Side chains at the interface of a minibinder and a DUF5615 protein

The starting design was a 68-residue minibinder that laid two helices against its target, a DUF5615 domain-containing protein from Cyanobacteriota. All structures and binding outcomes here were predicted by computer, and none was measured.

Target sequence: MSEIRLLIDEDAMDHRFVGALRARGVDVTTAGELTTTGFSDEEQLILATQQQRVFYTFNVGDFCQLHSFYMTEKISHSGIIISSQDYSIGEQMRRVLKLMANKSAKDMANQLVFLSAYLGE

Starting design: SEKEQILRITAHLIRLIDRMLARIRAQQREGGKSRKKARAFENLEAALLGARATILATKERMMREASQ

Modelled complex:
């Protein structure tokens, strides 16, 4: 059984969110920790896939387009979670934990999922 | 053709990896970085070289399969 591991986009890598995820045992890193802030969306997705991490981002438009391109061209990726800056840190936490309770890393391969589909508890 | 698509996608992905590598190597040359940042850049470089090798190996496999 493989659990989801996360790479969190530069716009979503609030230290409180990252710290809360780590306190709950989630394997998470950030674009800041990898020194990849400023990389393009496709470069970030390539790196996340090489690291076998699901990419967590607020950028719905660009990543929906990138995902569609990858699926059309049959290029694999390790998964994308689309979140929202409108969610509080607590709400992001609850929804991520719910998603992880329902999906493994294997389940996320080549998937783009919206965090809005996962109601917090 | 199938072979042309394999080569085109491989070239696309390799170009992106090589641009990322060039940017990281330029950042390493700025000097004065902390040991932790220098180690982070080295780890990232190694990861990208690994990704590059995997992309090329996948290309070779797919080219062989397309020839059968």
């Amino acid at each position: 059984m493989s659990e989801i591991r996360l790479l969190i986009d530069e716009d979503a890598m609030d230290h409180r969110f990252v710290g809360a995820l780590r306190a709950r045992g989630v394997d998470v890193t950030t674009a800041g920790e990898l020194t990849t802030t400023g990389f393009s969306d496709e470069e970030q997705l390539i790196l996340a896939t090489q690291q076998q991490r699901v990419f967590y981002t607020f950028n719905v438009g660009d990543f929906c387009q990138l995902h569609s391109f990858y699926m059309t061209e049959k290029i694999s990726h390790s998964g994308i979670i689309i979140s929202s800056q409108d969610y509080s840190i607590g709400e992001q936490m609850r929804r991520v934990l719910k998603l992880m309770a329902n999906k493994s890393a294997k389940d996320m391969a080549n998937q783009l999922v919206f965090l809005s589909a996962y109601l917090g508890e | 053709s199938e072979k042309e698509q394999i080569l085109r996608i491989t070239a696309h992905l390799i170009r992106l990896i090589d641009r990322m590598l060039a940017r990281i190597r330029a950042q390493q040359r700025e000097g004065g970085k902390s040991r932790k940042k220098a180690r982070a850049f080295e780890n990232l470089e190694a990861a990208l070289l690994g990704a590059r090798a995997t992309i090329l190996a996948t290309k070779e496999r797919m080219m062989r399969e397309a020839s059968q």

On the binder's first helix, Gln5 and Ile9 met the target's Glu73, His12 hydrogen-bonded to its Glu42, and Leu16 rested on its Glu42 and Ile46. Further along, Met20, Arg23 and Ile24 gathered around target Phe39. From the second helix, Phe41, Leu44 and Ala51 touched the target's Thr35, Thr36 and Gln50, respectively. Each mutant was compared with the incumbent, the best design up to that point.

The first mutant carried H12Q, on the first helix, and was predicted to bind far more loosely than the start. His12 had both packed against and hydrogen-bonded to target Glu42. With glutamine, the binder could not be placed reliably. Glutamine can also form hydrogen bonds, so the shape of the histidine ring may have mattered.

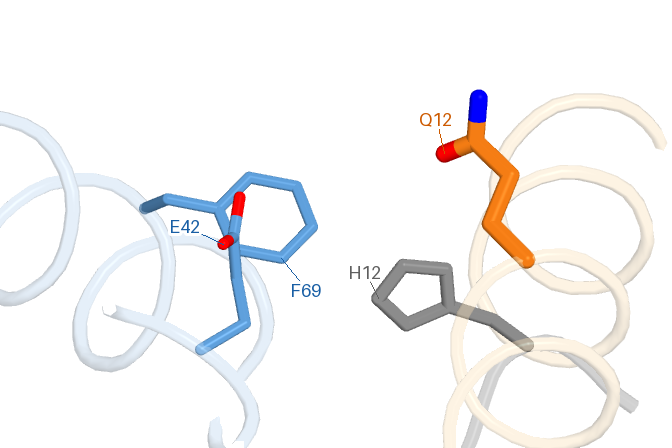
H12Q near target Glu42 and Phe69, with the old side chain gray, the new one orange and target residues blue. Only one of the repeated predictions is pictured each time, with dashes for its possible hydrogen bonds; the text goes by what most predictions agree on, which may be fewer bonds.

Mutant L44T, on the second helix, gave a large gain in predicted affinity. Leucine had leaned on the target's Thr36 and Leu47, whereas threonine hydrogen-bonded to the backbone of its Leu34. A small polar side chain probably suited this accessible backbone better. The binder's Leu13, Ile17 and Met20 also settled onto target Ile46, and the mutant became the incumbent.

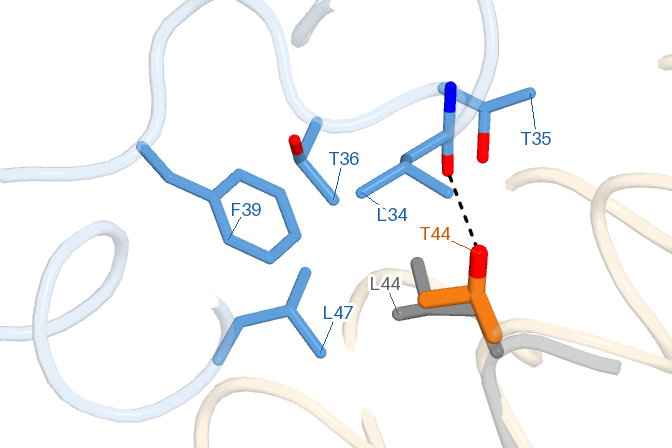
L44T with target Leu34, Thr36 and Leu47.

Next came L48D, one turn along, and the prediction was sharply reduced binding. Leu48 had only grazed target Leu47, yet aspartate left the complex without a dependable arrangement. A charge beside that hydrophobic side chain was probably costly, though the old contact alone did not explain so large a loss.

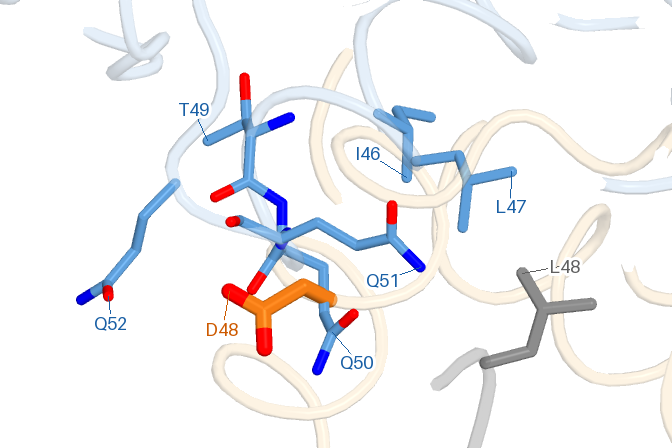
L48D laid onto the earlier design's pose, near target Ile46, Leu47 and Gln50.

With A47T, also on the second helix, the binder was predicted to hold more tightly. Ala47 had hydrogen-bonded to target Gln50 through a backbone contact. Threonine, which offers both a methyl and a hydroxyl, packed against the target's Gln50 and Gln51 and hydrogen-bonded to the latter. Binder Met20 and Leu48 gained packing on target Leu47, while binder Leu13 and Ile17 eased off target Ile46. The change was kept alongside L44T.

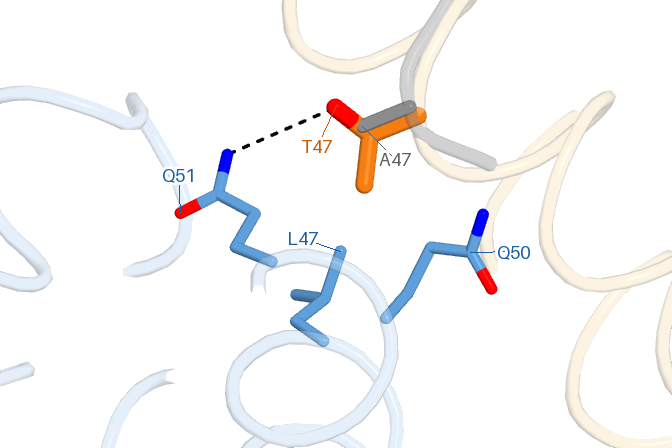
A47T beside target Leu47, Gln50 and Gln51.

Mutant I17V, on the first helix, raised predicted affinity. Both side chains merely brushed target Ile46, but binder Leu16 now reached target Glu43, and binder Thr54 hydrogen-bonded to target Gln50. Trimming a methyl group may have let the helices seat better. I17V joined the two changes already in the incumbent.

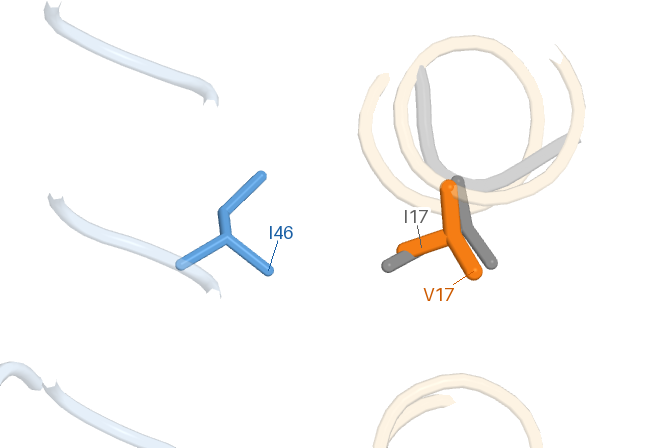
I17V next to target Ile46.

For the neighboring change, L16N, the prediction was essentially unaltered binding. Asparagine kept leucine's packing on target Glu42 and Ile46 but missed Glu43. Contacts gained elsewhere, including binder His12 on target Phe69, may have offset losses at the target's Leu47 and Gln51. The incumbent stayed.

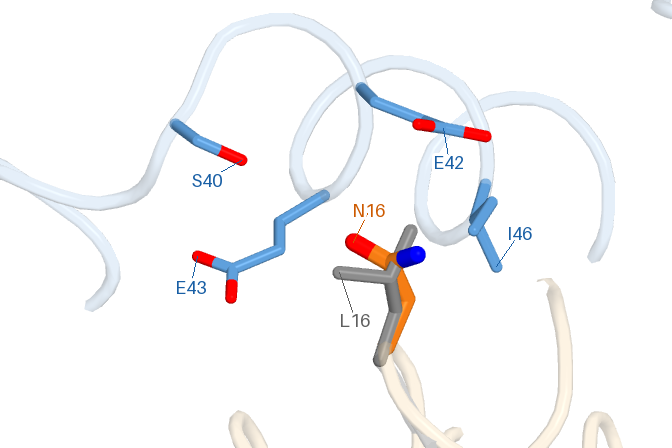
L16N among target Glu42, Glu43 and Ile46.

Back at position 17, V17E made a far looser predicted binder. Valine's light touch on target Ile46 disappeared, and binder Met20 and Leu48 came off target Leu47. Since valine and isoleucine both fared better, the position seemed to favor a compact hydrophobic residue over a charged one.

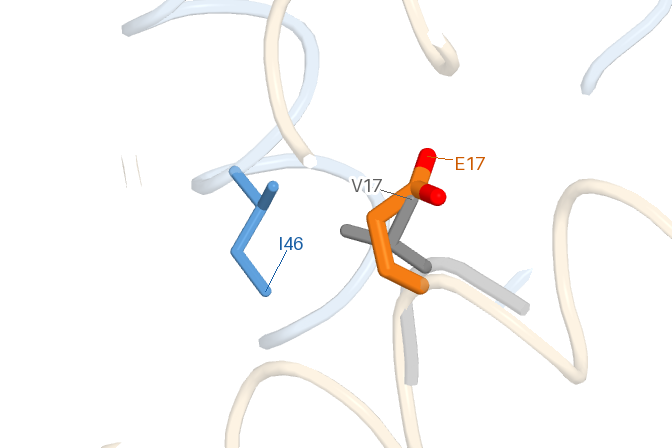
V17E next to target Ile46.

Mutant R19P, in the first helix, came out level in predicted affinity and was not kept. Arginine's salt bridge to target Glu43 vanished, and proline made no lasting contact. Proline usually strains a helix, and the contacts did not explain its tolerance here, although binder His12 did gain packing on target Phe69.

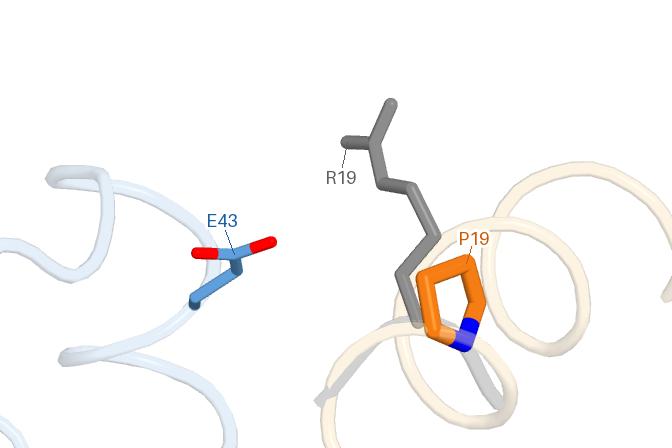
R19P with target Glu43.

The prediction for I9V, earlier in that helix, was no real effect on binding. Isoleucine had touched target Glu73 and Ile75, while the shorter valine kept only Ile75. That hydrophobic contact was apparently enough, but the incumbent was not displaced.

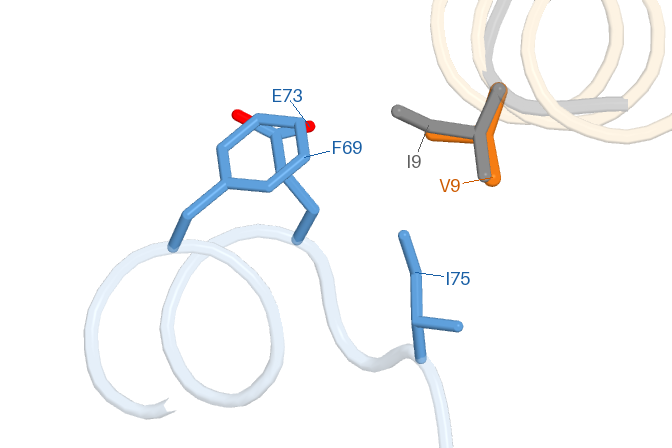
I9V near target Phe69, Glu73 and Ile75.

With R23K, toward the other end of the first helix, the binder was predicted to hold about as tightly as the incumbent. Lysine reproduced arginine's packing on target Phe39 and its salt bridge to Glu43, suggesting that either long, positive side chain would serve. Some contacts elsewhere lapsed, and arginine stayed.

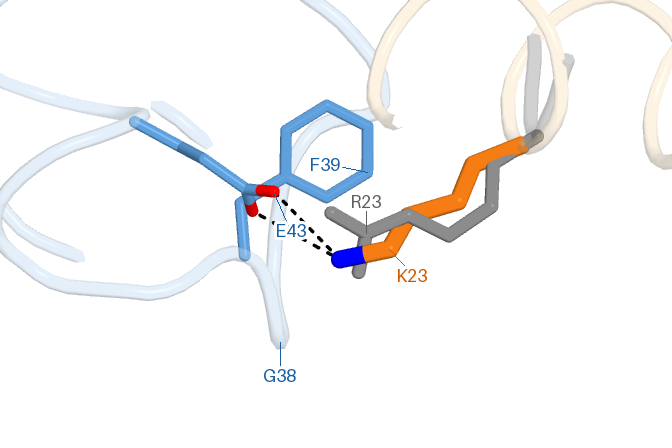
R23K beside target Phe39 and Glu43.

Mutant L13H, on the first helix, lowered predicted affinity. In the incumbent, Leu13 lay against target Ile46. Histidine instead hydrogen-bonded to the target's Glu42 and Tyr70 and touched its Ile75. Polar groups must shed water to make such bonds, and these perhaps did not repay that cost and the lost hydrophobic packing.

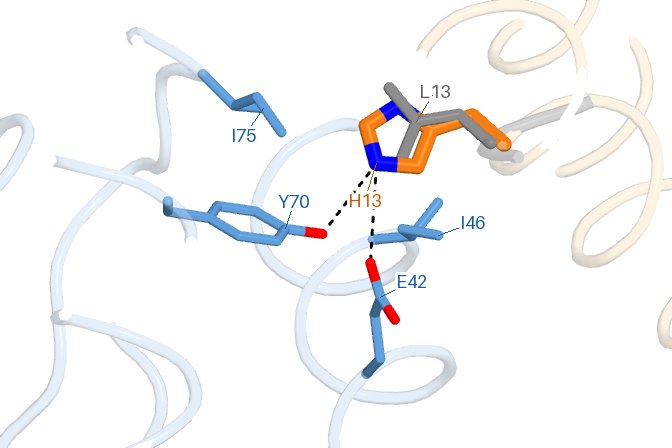
L13H among target Glu42, Ile46, Tyr70 and Ile75.

Then came I9Y, and the prediction was reduced binding. Tyrosine retained isoleucine's contacts with target Glu73 and Ile75, reached Phe69 and added a hydrogen bond to Glu73. Those additions did not explain the loss. Given that valine was tolerated, the ring may have been too bulky to sit comfortably.

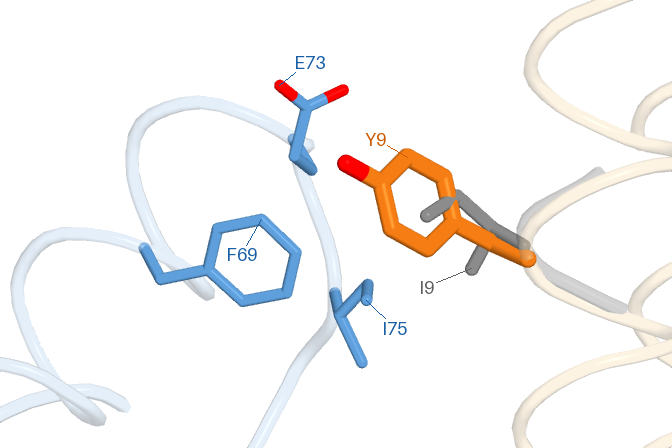
I9Y near target Phe69, Glu73 and Ile75.

With Q5R, near the binder's amino terminus, predicted binding was about as tight as before. Glutamine had hydrogen-bonded to target Glu73. Arginine bonded to that residue's backbone and lay against target Lys74, a like charge. Binder Arg8 gained a salt bridge to target Glu73 as binder Arg19 lost its bridge to target Glu43. The effects plausibly cancelled, and the change was dropped.

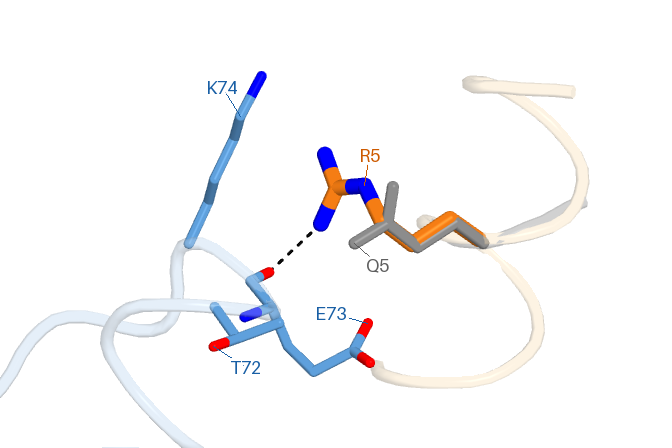
Q5R beside target Thr72, Glu73 and Lys74.

Mutant A51V, on the second helix, brought a large loss of predicted affinity. Valine touched target Gln50 as alanine had, but binder Thr47 lost its hydrogen bond to target Gln51, and binder Leu16 and Met20 left the target's Glu43 and Leu47, respectively. The branched side chain may have wedged the surfaces apart.

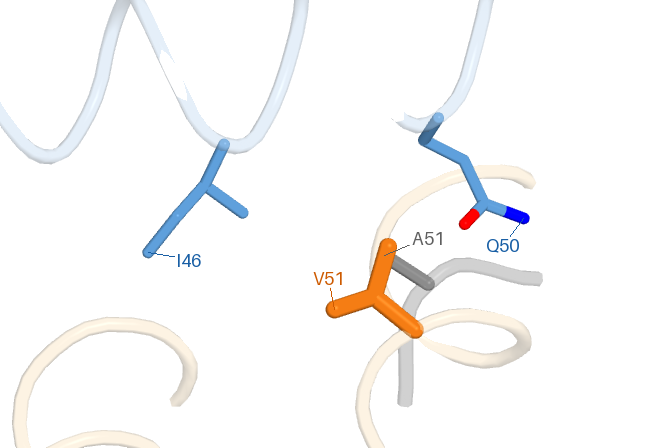
A51V with target Ile46 and Gln50.

For A40R, earlier in the second helix, the prediction was little difference in binding. Alanine had skimmed the target's Glu33, Leu34 and Thr35. Arginine packed against Glu33 and Thr35 without forming a salt bridge, which seemed to add little at this edge of the site. Alanine was retained.

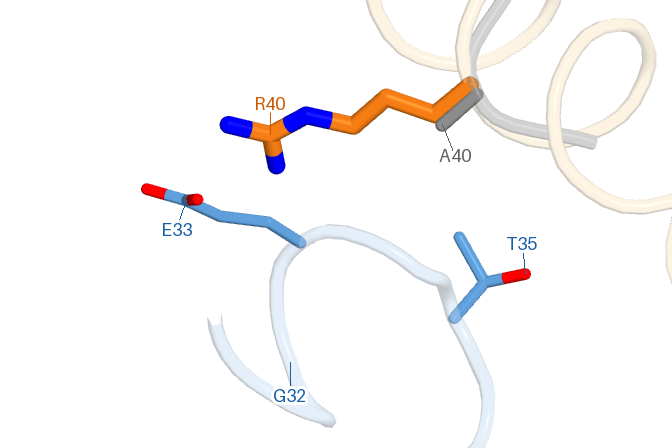
A40R near target Glu33 and Thr35.

With M62R, late in the second helix, the mutant roughly matched the incumbent in predicted binding and was not adopted. Methionine had made no persistent contact, and arginine only just reached target Glu73 and Lys74. The position was probably too peripheral to matter much.

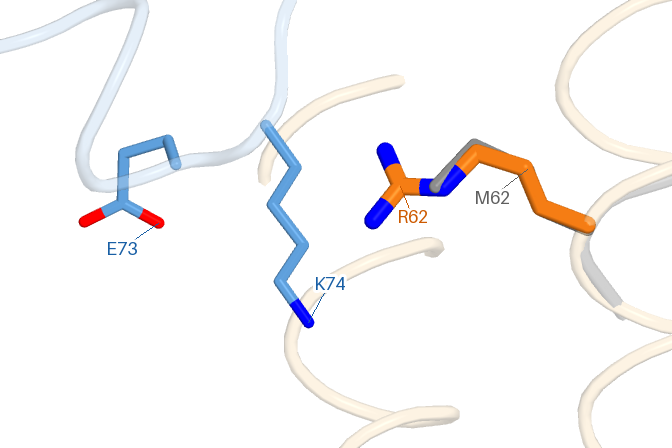
M62R with target Glu73 and Lys74.

The best design overall was I17V/L44T/A47T, which had a confidently modelled interface and was predicted to bind far better than the start.

Final design: SEKEQILRITAHLIRLVDRMLARIRAQQREGGKSRKKARAFENTEATLLGARATILATKERMMREASQ

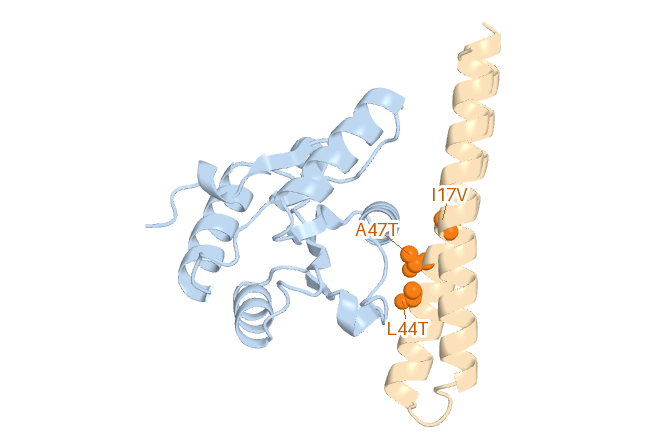
The whole final complex, with the target pale blue, the binder pale orange and the I17V/L44T/A47T side chains as orange spheres.

The predictions favored a binder that covered the target's Phe39, Ile46 and Leu47 with hydrophobic side chains, including Leu13, Met20, Ile24 and Leu48, and presented His12 to target Glu42. They also favored small polar residues on the second helix, with Thr44 reaching the backbone of target Leu34 and Thr47 meeting target Gln50 and Gln51. Modest size suited other binder positions: valine at 17, alanine at 51, and isoleucine or valine at 9. Position 23 took either arginine or lysine, and 5, 16, 19, 40 and 62 each tolerated the one alternative tried.

The changes to avoid, by these predictions, were negative charge at binder positions 17 and 48, extra bulk at 9 and 51, glutamine at 12 and histidine at 13. Added hydrogen bonds did not reliably raise predicted affinity, and this target appeared to reward them most when they came from small side chains that fitted its surface.